HypA is a hydrogenase maturation factor, here from Eubacteriales. Its modelled binding site ran from the face of a helix across exposed strand edges and neighbouring loops.

Target sequence: MHEVSIMESTMNIISEKARENDLKVISKITIKIGELSGVMPDALTFAFNSLSRGTIAEGAEFLIERVDATAMCDECGIIFEIDHFNKLCPKCNKFSANILSGYELYVNTIEGE

Starting nanobody: QVQLQESGGGLVQAGSSLRLACAATGSISSFDSIGWYRQAPGKQRGMVAIILISGRTGYADSVKGRFTISRDNAKNTVYLQMNSLKPEDTATYYCHAAKGGLGGIIGERYDYWGQGTQVTVSS

Backbone model:
């Protein structure tokens, strides 16, 4: 399962960050996931609950924050919102926009003591 | 450790110009993007202008044609030239730089923010 593999990598990042900051217990984790990433939040949360057992992250609040998708037009240079279905510049009606946000996938913060 | 310092803000009359500068202590050529955001009282912080590592620039529709972002890699500085200023441009302007956290593999992201510089445009 794609989300389980993502969570395996996430647990490694969390463990390293906890070690670097001398955290003995993790109480809260925030993940940033872009609208275009294709990651299913419920599946990721399920994977966290399973893989965190027996670790310093067991029982931590696990939060997923969505990042809205935006693009920049190659022709006119405006920044505009996009989604899975519509990526055309509203002024130029052309596809070839650079994606500025929407593919995020990263550990934003961890909290603990 | 990267630090970003904004300068060039002030109080001006509508129709005036200002040039903001954002000086960095690290190399700005290593970031995926550097740009300017602004926040007026009671509003969310919003993107104003961005320059990508490729050199491409983008602007919020409300400032397109009036504002120009540019960079000087030798001076580790990014500029925002603001022409034809309007009262609606009144805000704290923040420099932002970002690296990482994109793609199909979960990773780490580095976001750096300046402390902000106030721009006030009177009618």
């Amino acid at each position: 399962m794609h989300e389980v593999s993502i969570m395996e990598s996430t647990m490694n990042i969390i463990s390293e960050k906890a070690r670097e900051n001398d955290l003995k217990v993790i109480s809260k984790i925030t993940i940033k996931i872009g609208e275009l990433s294709g990651v299913m939040p419920d599946a990721l949360t399920f994977a966290f609950n399973s893989l965190s057992r027996g670790t310093i992250a067991e029982g931590a609040e696990f939060l997923i924050e969505r990042v809205d998708a935006t693009a920049m037009c190659d022709e006119c240079g405006i920044i505009f919102e996009i989604d899975h279905f519509n990526k055309l510049c509203p002024k130029c009606n052309k596809f070839s926009a650079n994606i500025l946000s929407g593919y995020e996938l990263y550990v934003n913060t961890i909290e603990g003591e | 450790q990267v630090q970003l310092q904004e300068s060039g803000g002030g109080l001006v009359q509508a129709g005036s110009s200002l040039r903001l500068a954002c000086a960095a202590t690290g190399s700005i050529s290593s970031f995926d993007s550097i740009g300017w955001y602004r926040q007026a009282p009671g509003k969310q912080r919003g993107m104003v202008a961005i320059i990508l590592i490729s050199g491409r620039t983008g602007y919020a529709d409300s400032v397109k044609g009036r504002f120009t972002i540019s960079r000087d890699n030798a001076k580790n500085t990014v500029y925002l030239q603001m022409n034809s200023l309007k009262p609606e441009d009144t805000a704290t302007y923040y420099c932002h730089a970002a690296k990482g956290g994109l793609g199909g593999i979960i990773g780490e992201r580095y976001d750096y923010w300046g402390q902000g510089t106030q721009v006030t445009v009177s009618s």

All structures and binding effects described here were computed, not measured. Numbering is sequential along each chain, without an antibody scheme, and residues belong to the nanobody unless marked as the target's.

At the start, CDR2 and nearby framework residues covered target M72, I79 and L100, while CDR3 followed the strand around target L105 and rested I106 against the helix.

## Design 1: I105L, G107Q

In CDR3, I105 grazed target L105, and G107 made backbone hydrogen bonds with target L105 and V107. Predicted affinity was essentially unchanged, so the starting nanobody remained the running best. Leucine stayed as peripheral as isoleucine, and Q107 kept only the bond to target L105. A new contact between I106 and target I13 may have offset the loss.

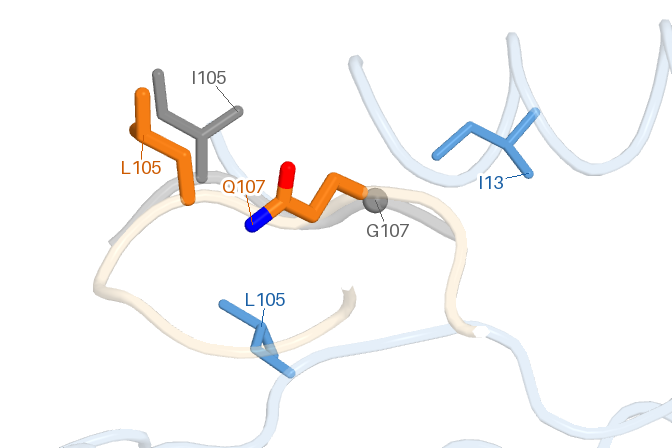
G107Q and I105L with target I13 and L105, showing old side chains in gray, new ones in orange and target residues in blue. These views use one predicted model apiece and draw its polar contacts as dashes; the text counts only contacts that most of the models share.

## Design 2: A98K, I105V, G107T, E108R

A98 had no steady partner, I105 and G107 lay along the target strand, and E108 leaned on target K17. This was a better predicted binder and became the running best.

K98 formed a salt bridge with target E104 and a hydrogen bond to the backbone of target L100. R108 lay against target I13 and paired with target E16 and E20. V105 and T107 preserved their predecessors' contacts, and M47 and I106 gained packing, although residues 101 to 103 lost their hold. The new charge pairs plausibly drove the gain, but no change was tested alone.

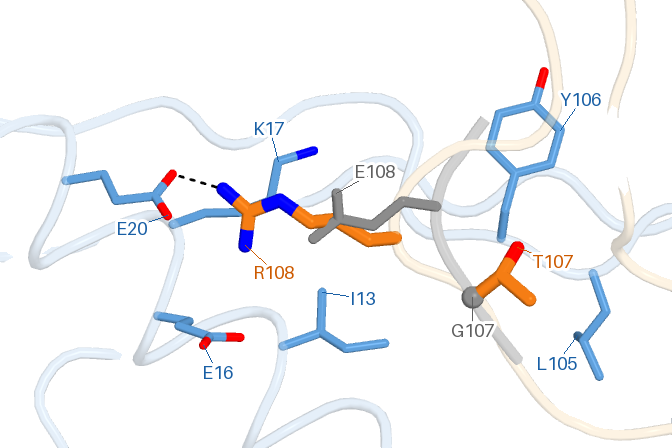
E108R and G107T with target I13, E16, K17, E20, L105 and Y106.

## Design 3: Y110I

Y110 in CDR3 rested against target E104 and Y106. Predicted affinity rose with isoleucine, which was carried forward. I110 retained the contact with target Y106, R109 gained a backbone bond with target V107, and I50 and K98 added packing. The smaller side chain may have let the loop settle along the strand.

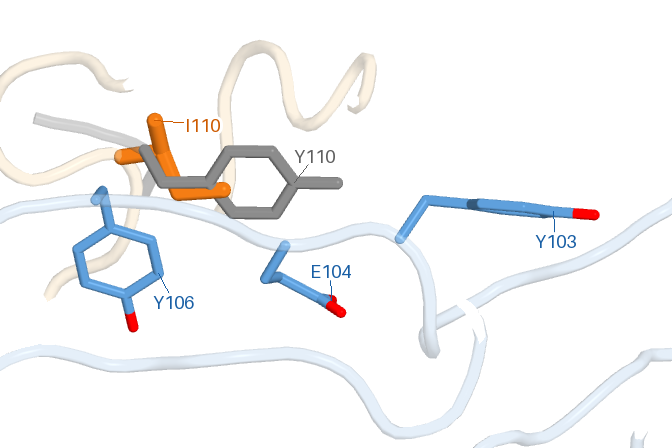
Y110I with target Y103, E104 and Y106.

## Design 4: G58V, Y59W, R108W, R109V

In CDR2, G58 skimmed target M72, G77 and I79, and Y59 paired with the backbone of the latter two. R108 bridged to target E16 and E20, while R109 engaged target Y106, V107 and N108. Predicted affinity fell sharply, and the changes were dropped. No reliable complex emerged, so crowding at position 58 and lost arginine interactions were only possible causes.

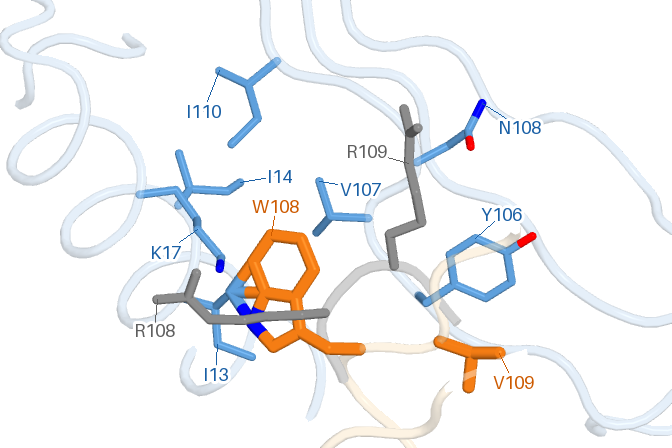
R108W and R109V with target I13, K17, Y106, V107 and N108.

## Design 5: G58S

Serine replaced the glycine lying close to target M72, G77 and I79. This change alone gave a much poorer predicted binder and was discarded. The nanobody could no longer be placed with confidence, suggesting that position 58 lacked room for a side chain or needed glycine's backbone freedom.

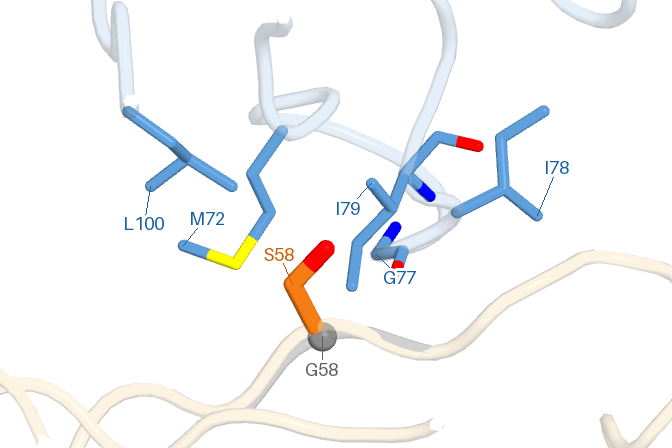
G58S laid onto the earlier pose, with target M72, G77 and I79.

## Design 6: Y59F

Y59 was hydrogen-bonded to target G77 and I79 through its backbone. Removing its hydroxyl left predicted affinity about level and the running best in place. F59 made the same bonds, as expected for a main-chain interaction.

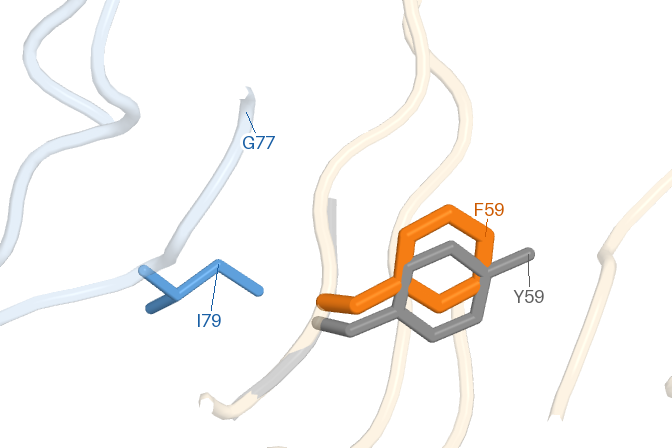
Y59F with target G77 and I79.

## Design 7: G58A, I106K

G58 bordered target M72, while I106 nestled among target I6, S9, T10, I13, I31 and residues 105 to 107. The pair was expected to reduce affinity greatly and was not kept. No dependable binding geometry remained. Burying lysine's charge in a largely nonpolar pocket would be costly, but the loss of glycine might have sufficed.

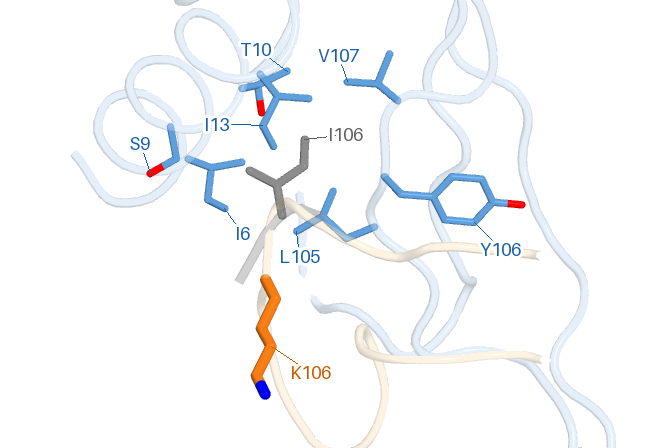
I106K with target I6, S9, T10, I13 and L105 to V107.

## Design 8: T57K

T57 in CDR2 only brushed target M72 and G77. The lysine variant was a comparable predicted binder, and the running best stood. K57 made the same faint contacts, its charge apparently finding no partner.

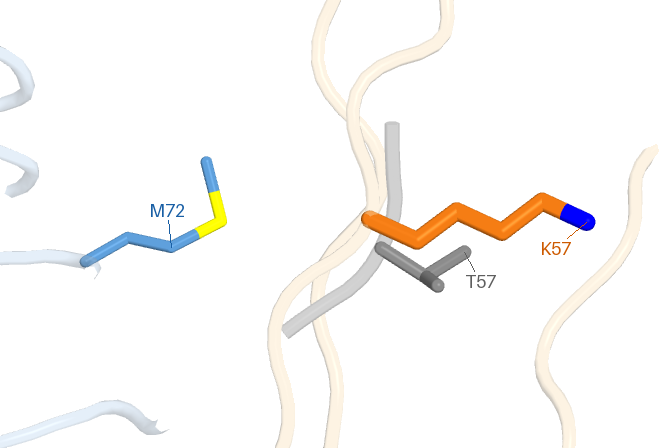
T57K beside target M72.

## Design 9: R56K, T107P, R109D, D111E

R56 in CDR2 held target M72 and D74, T107 and R109 bonded to the target strand, and D111 hydrogen-bonded to target Y106. Predicted affinity dropped steeply, and the set was rejected.

K56 kept only its salt bridge, and E111 gained one with target K32, but P107 and D109 lost their strand hydrogen bonds. Proline has no amide hydrogen to donate, making disrupted backbone pairing a likely contributor.

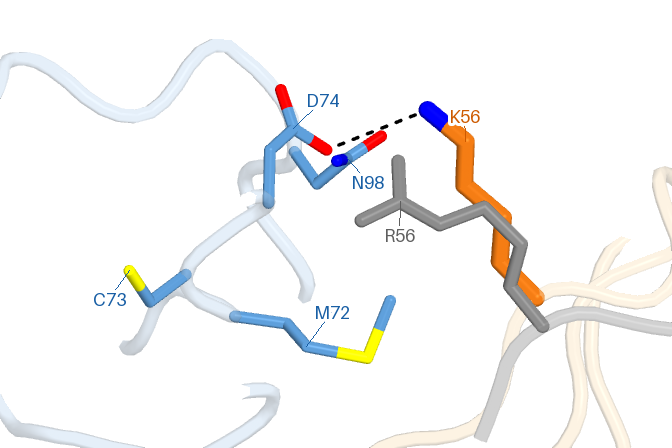
R56K with target M72, C73, D74 and N98.

## Design 10: D111E

D111, the CDR3 hydrogen-bond partner of target Y106, was now lengthened on its own. The change was expected to enhance affinity and entered the running best. E111 kept the bond and also lay against that tyrosine, which seemingly outweighed its closeness to negatively charged target E104. It was therefore unlikely to explain the previous design's decline.

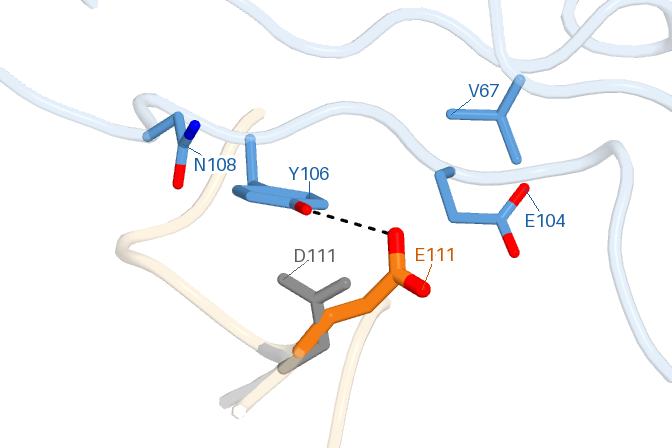
D111E with target V67, E104, Y106 and N108.

## Design 11: T107G, R108E, I110Y, E111D

These reversions affected T107 on the target strand, R108 at target E16 and E20, and I110 and E111 at target Y106. The result was a far poorer predicted binder and was set aside. E108 and Y110 turned to target K17, and D111 reached target K32, but G107 and R109 lost their backbone pairing and I106 lost some packing. The new polar contacts apparently could not compensate.

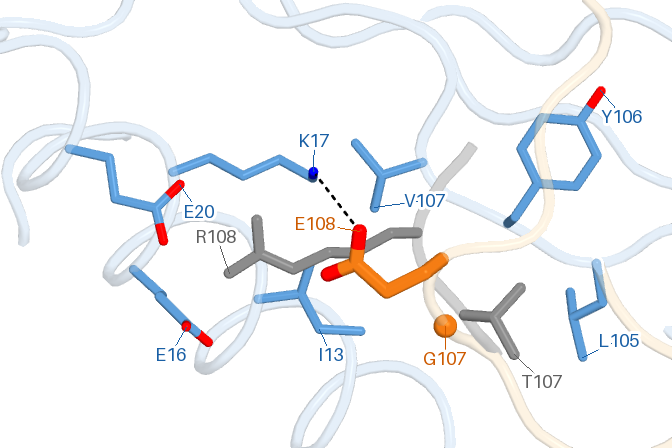
R108E and T107G with target E16, K17, E20, L105 and V107.

## Design 12: Y59F

Y59, still paired with target G77 and I79, was changed again, now alongside E111. Predicted affinity hardly moved, and tyrosine stayed. The backbone bonds persisted, again suggesting that the hydroxyl contributed little.

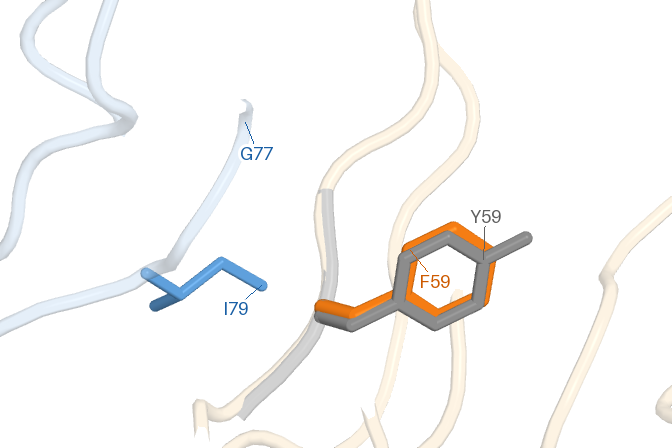
Y59F beside target G77 and I79.

## Design 13: L52V

L52 in CDR2 sat against target M72. Predicted affinity fell heavily with valine, so leucine was retained. The variant had no well-defined placement. Valine is shorter and branches nearer the backbone, so it may have missed the methionine or distorted CDR2.

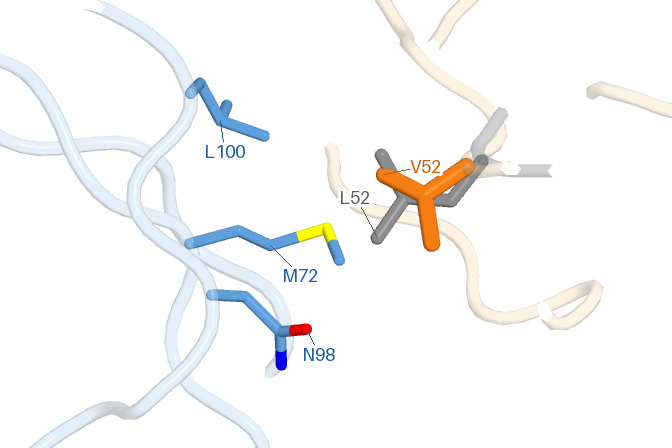
L52V with target M72, N98 and L100.

## Design 14: R56F, V105S, I110Y, E111D

R56 contacted target M72 and D74, V105 grazed target L105, and I110 and E111 met target Y106. Together the changes made a much poorer predicted binder, and none was kept. F56 still touched target M72 but lost the salt bridge, S105 stayed marginal, and Y110 and D111 largely disengaged. The K98 salt bridge and R109 backbone pairing also vanished, suggesting damage spread over both loops.

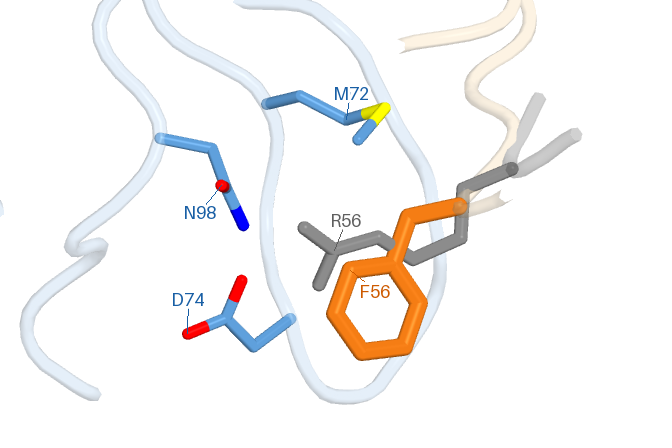
R56F with target M72, D74 and N98.

## Design 15: I50V, L102G

I50 in CDR2 touched target I79 and L100, whereas L102 in CDR3 no longer had a stable contact. Predicted affinity rose, and this became the running best. V50 kept only target L100, and G102 lightly met target Y103. These contacts did not explain the gain, although removing an idle leucine may have eased the loop's turn.

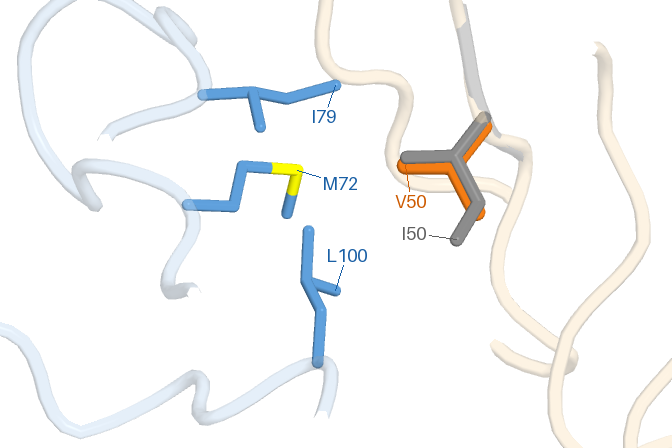
I50V with target M72, I79 and L100.

## Design 16: G58L

Leucine replaced the glycine beside target M72, G77 and I79. It was expected to reduce affinity severely and was not adopted. No convincing complex was obtained. A nonpolar side chain thus fared like serine, supporting a constraint of space or backbone shape more than polarity.

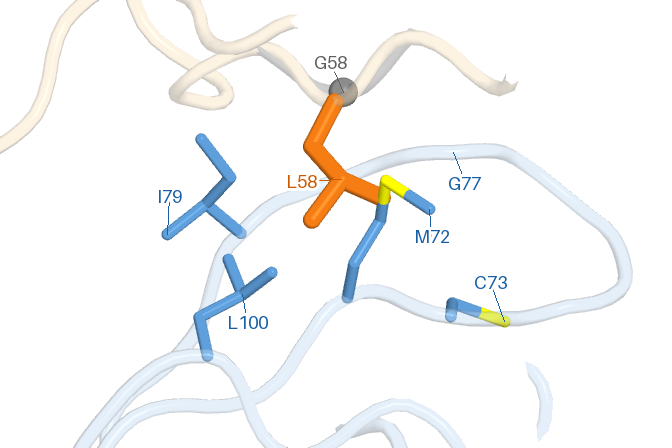
G58L laid onto the earlier pose, with target M72, G77 and I79.

## Design 17: R108A, R109S

R108 paired with target E16 and E20, and R109 contacted target Y106, V107 and N108. Shortening both caused a large fall in predicted affinity, so the arginines stayed. A108 made only glancing contacts. S109 still held target Y106 and V107 but lost the hydrogen bonds to target N108. Because its backbone pairing survived, the missing side-chain interactions probably mattered, though their shares could not be separated.

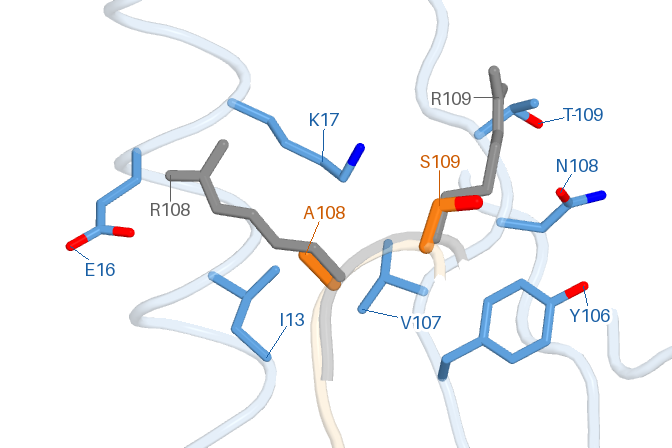
R108A and R109S with target I13, E16, Y106, V107 and N108.

## Design 18: Y59F, K98E, T107H, R108K

Y59 and T107 made backbone bonds to the target, K98 engaged target L100 and E104, and R108 reached target E16 and E20. This was a far poorer predicted binder, leaving the running best unchanged. Its position on HypA was uncertain. Repulsion between E98 and target E104 was a plausible cause, but of these changes only Y59F had been tested alone, with little effect.

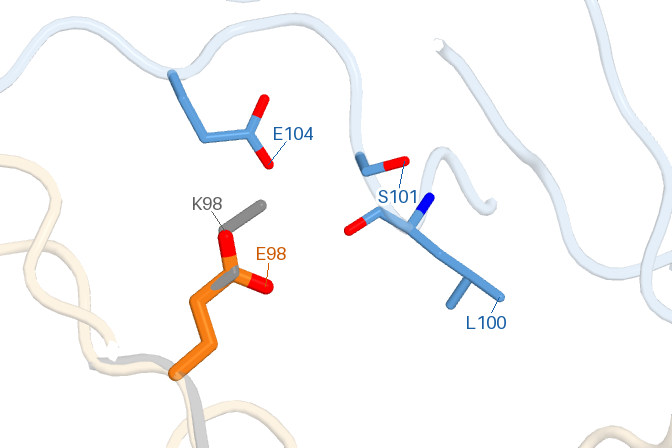
K98E laid onto the earlier pose, with target L100, S101 and E104.

## The resulting nanobody

Design 15 was the best overall and a far better predicted binder than the start, with a confidently modelled interface. It carried I50V, A98K, L102G, I105V, G107T, E108R, Y110I and D111E.

Final sequence: QVQLQESGGGLVQAGSSLRLACAATGSISSFDSIGWYRQAPGKQRGMVAVILISGRTGYADSVKGRFTISRDNAKNTVYLQMNSLKPEDTATYYCHAKKGGGGGVITRRIEYWGQGTQVTVSS

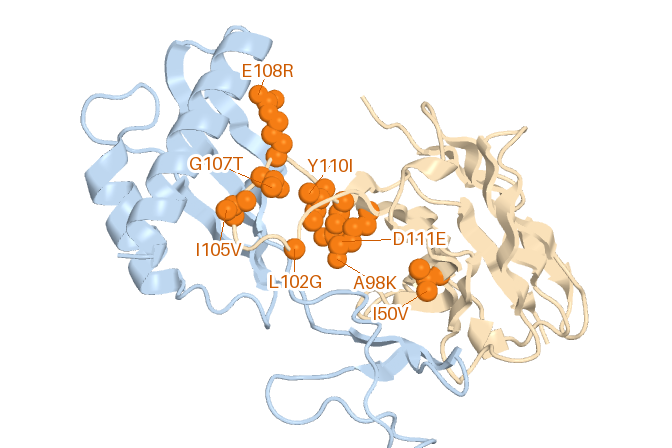
The final complex, with HypA pale blue, the nanobody pale orange and side chains differing from the start as orange spheres.

## What HypA asked of a binder

The predictions favored a CDR3 that paired its backbone with the target strand at positions 107 and 109 and seated nonpolar I106 between helix and strand. Around that core, they favored long positive side chains at 98 and 108, facing target E104 and the E16/E20 pair respectively, and arginine at 109 beside target N108. Isoleucine at 110 and glutamate at 111, both against target Y106, each raised predicted affinity alone.

In CDR2, the favored arrangement kept leucine at 52 against target M72, a positive residue at 56 near target D74, glycine at 58 and backbone pairing at 59. Lysine at 57 and phenylalanine at 59 were tolerated without benefit. The predictions argued most directly against a side chain at 58 or valine at 52. Combined changes also cautioned against a charge at 106, proline at 107, and removing or reversing the charges that faced HypA's acidic residues.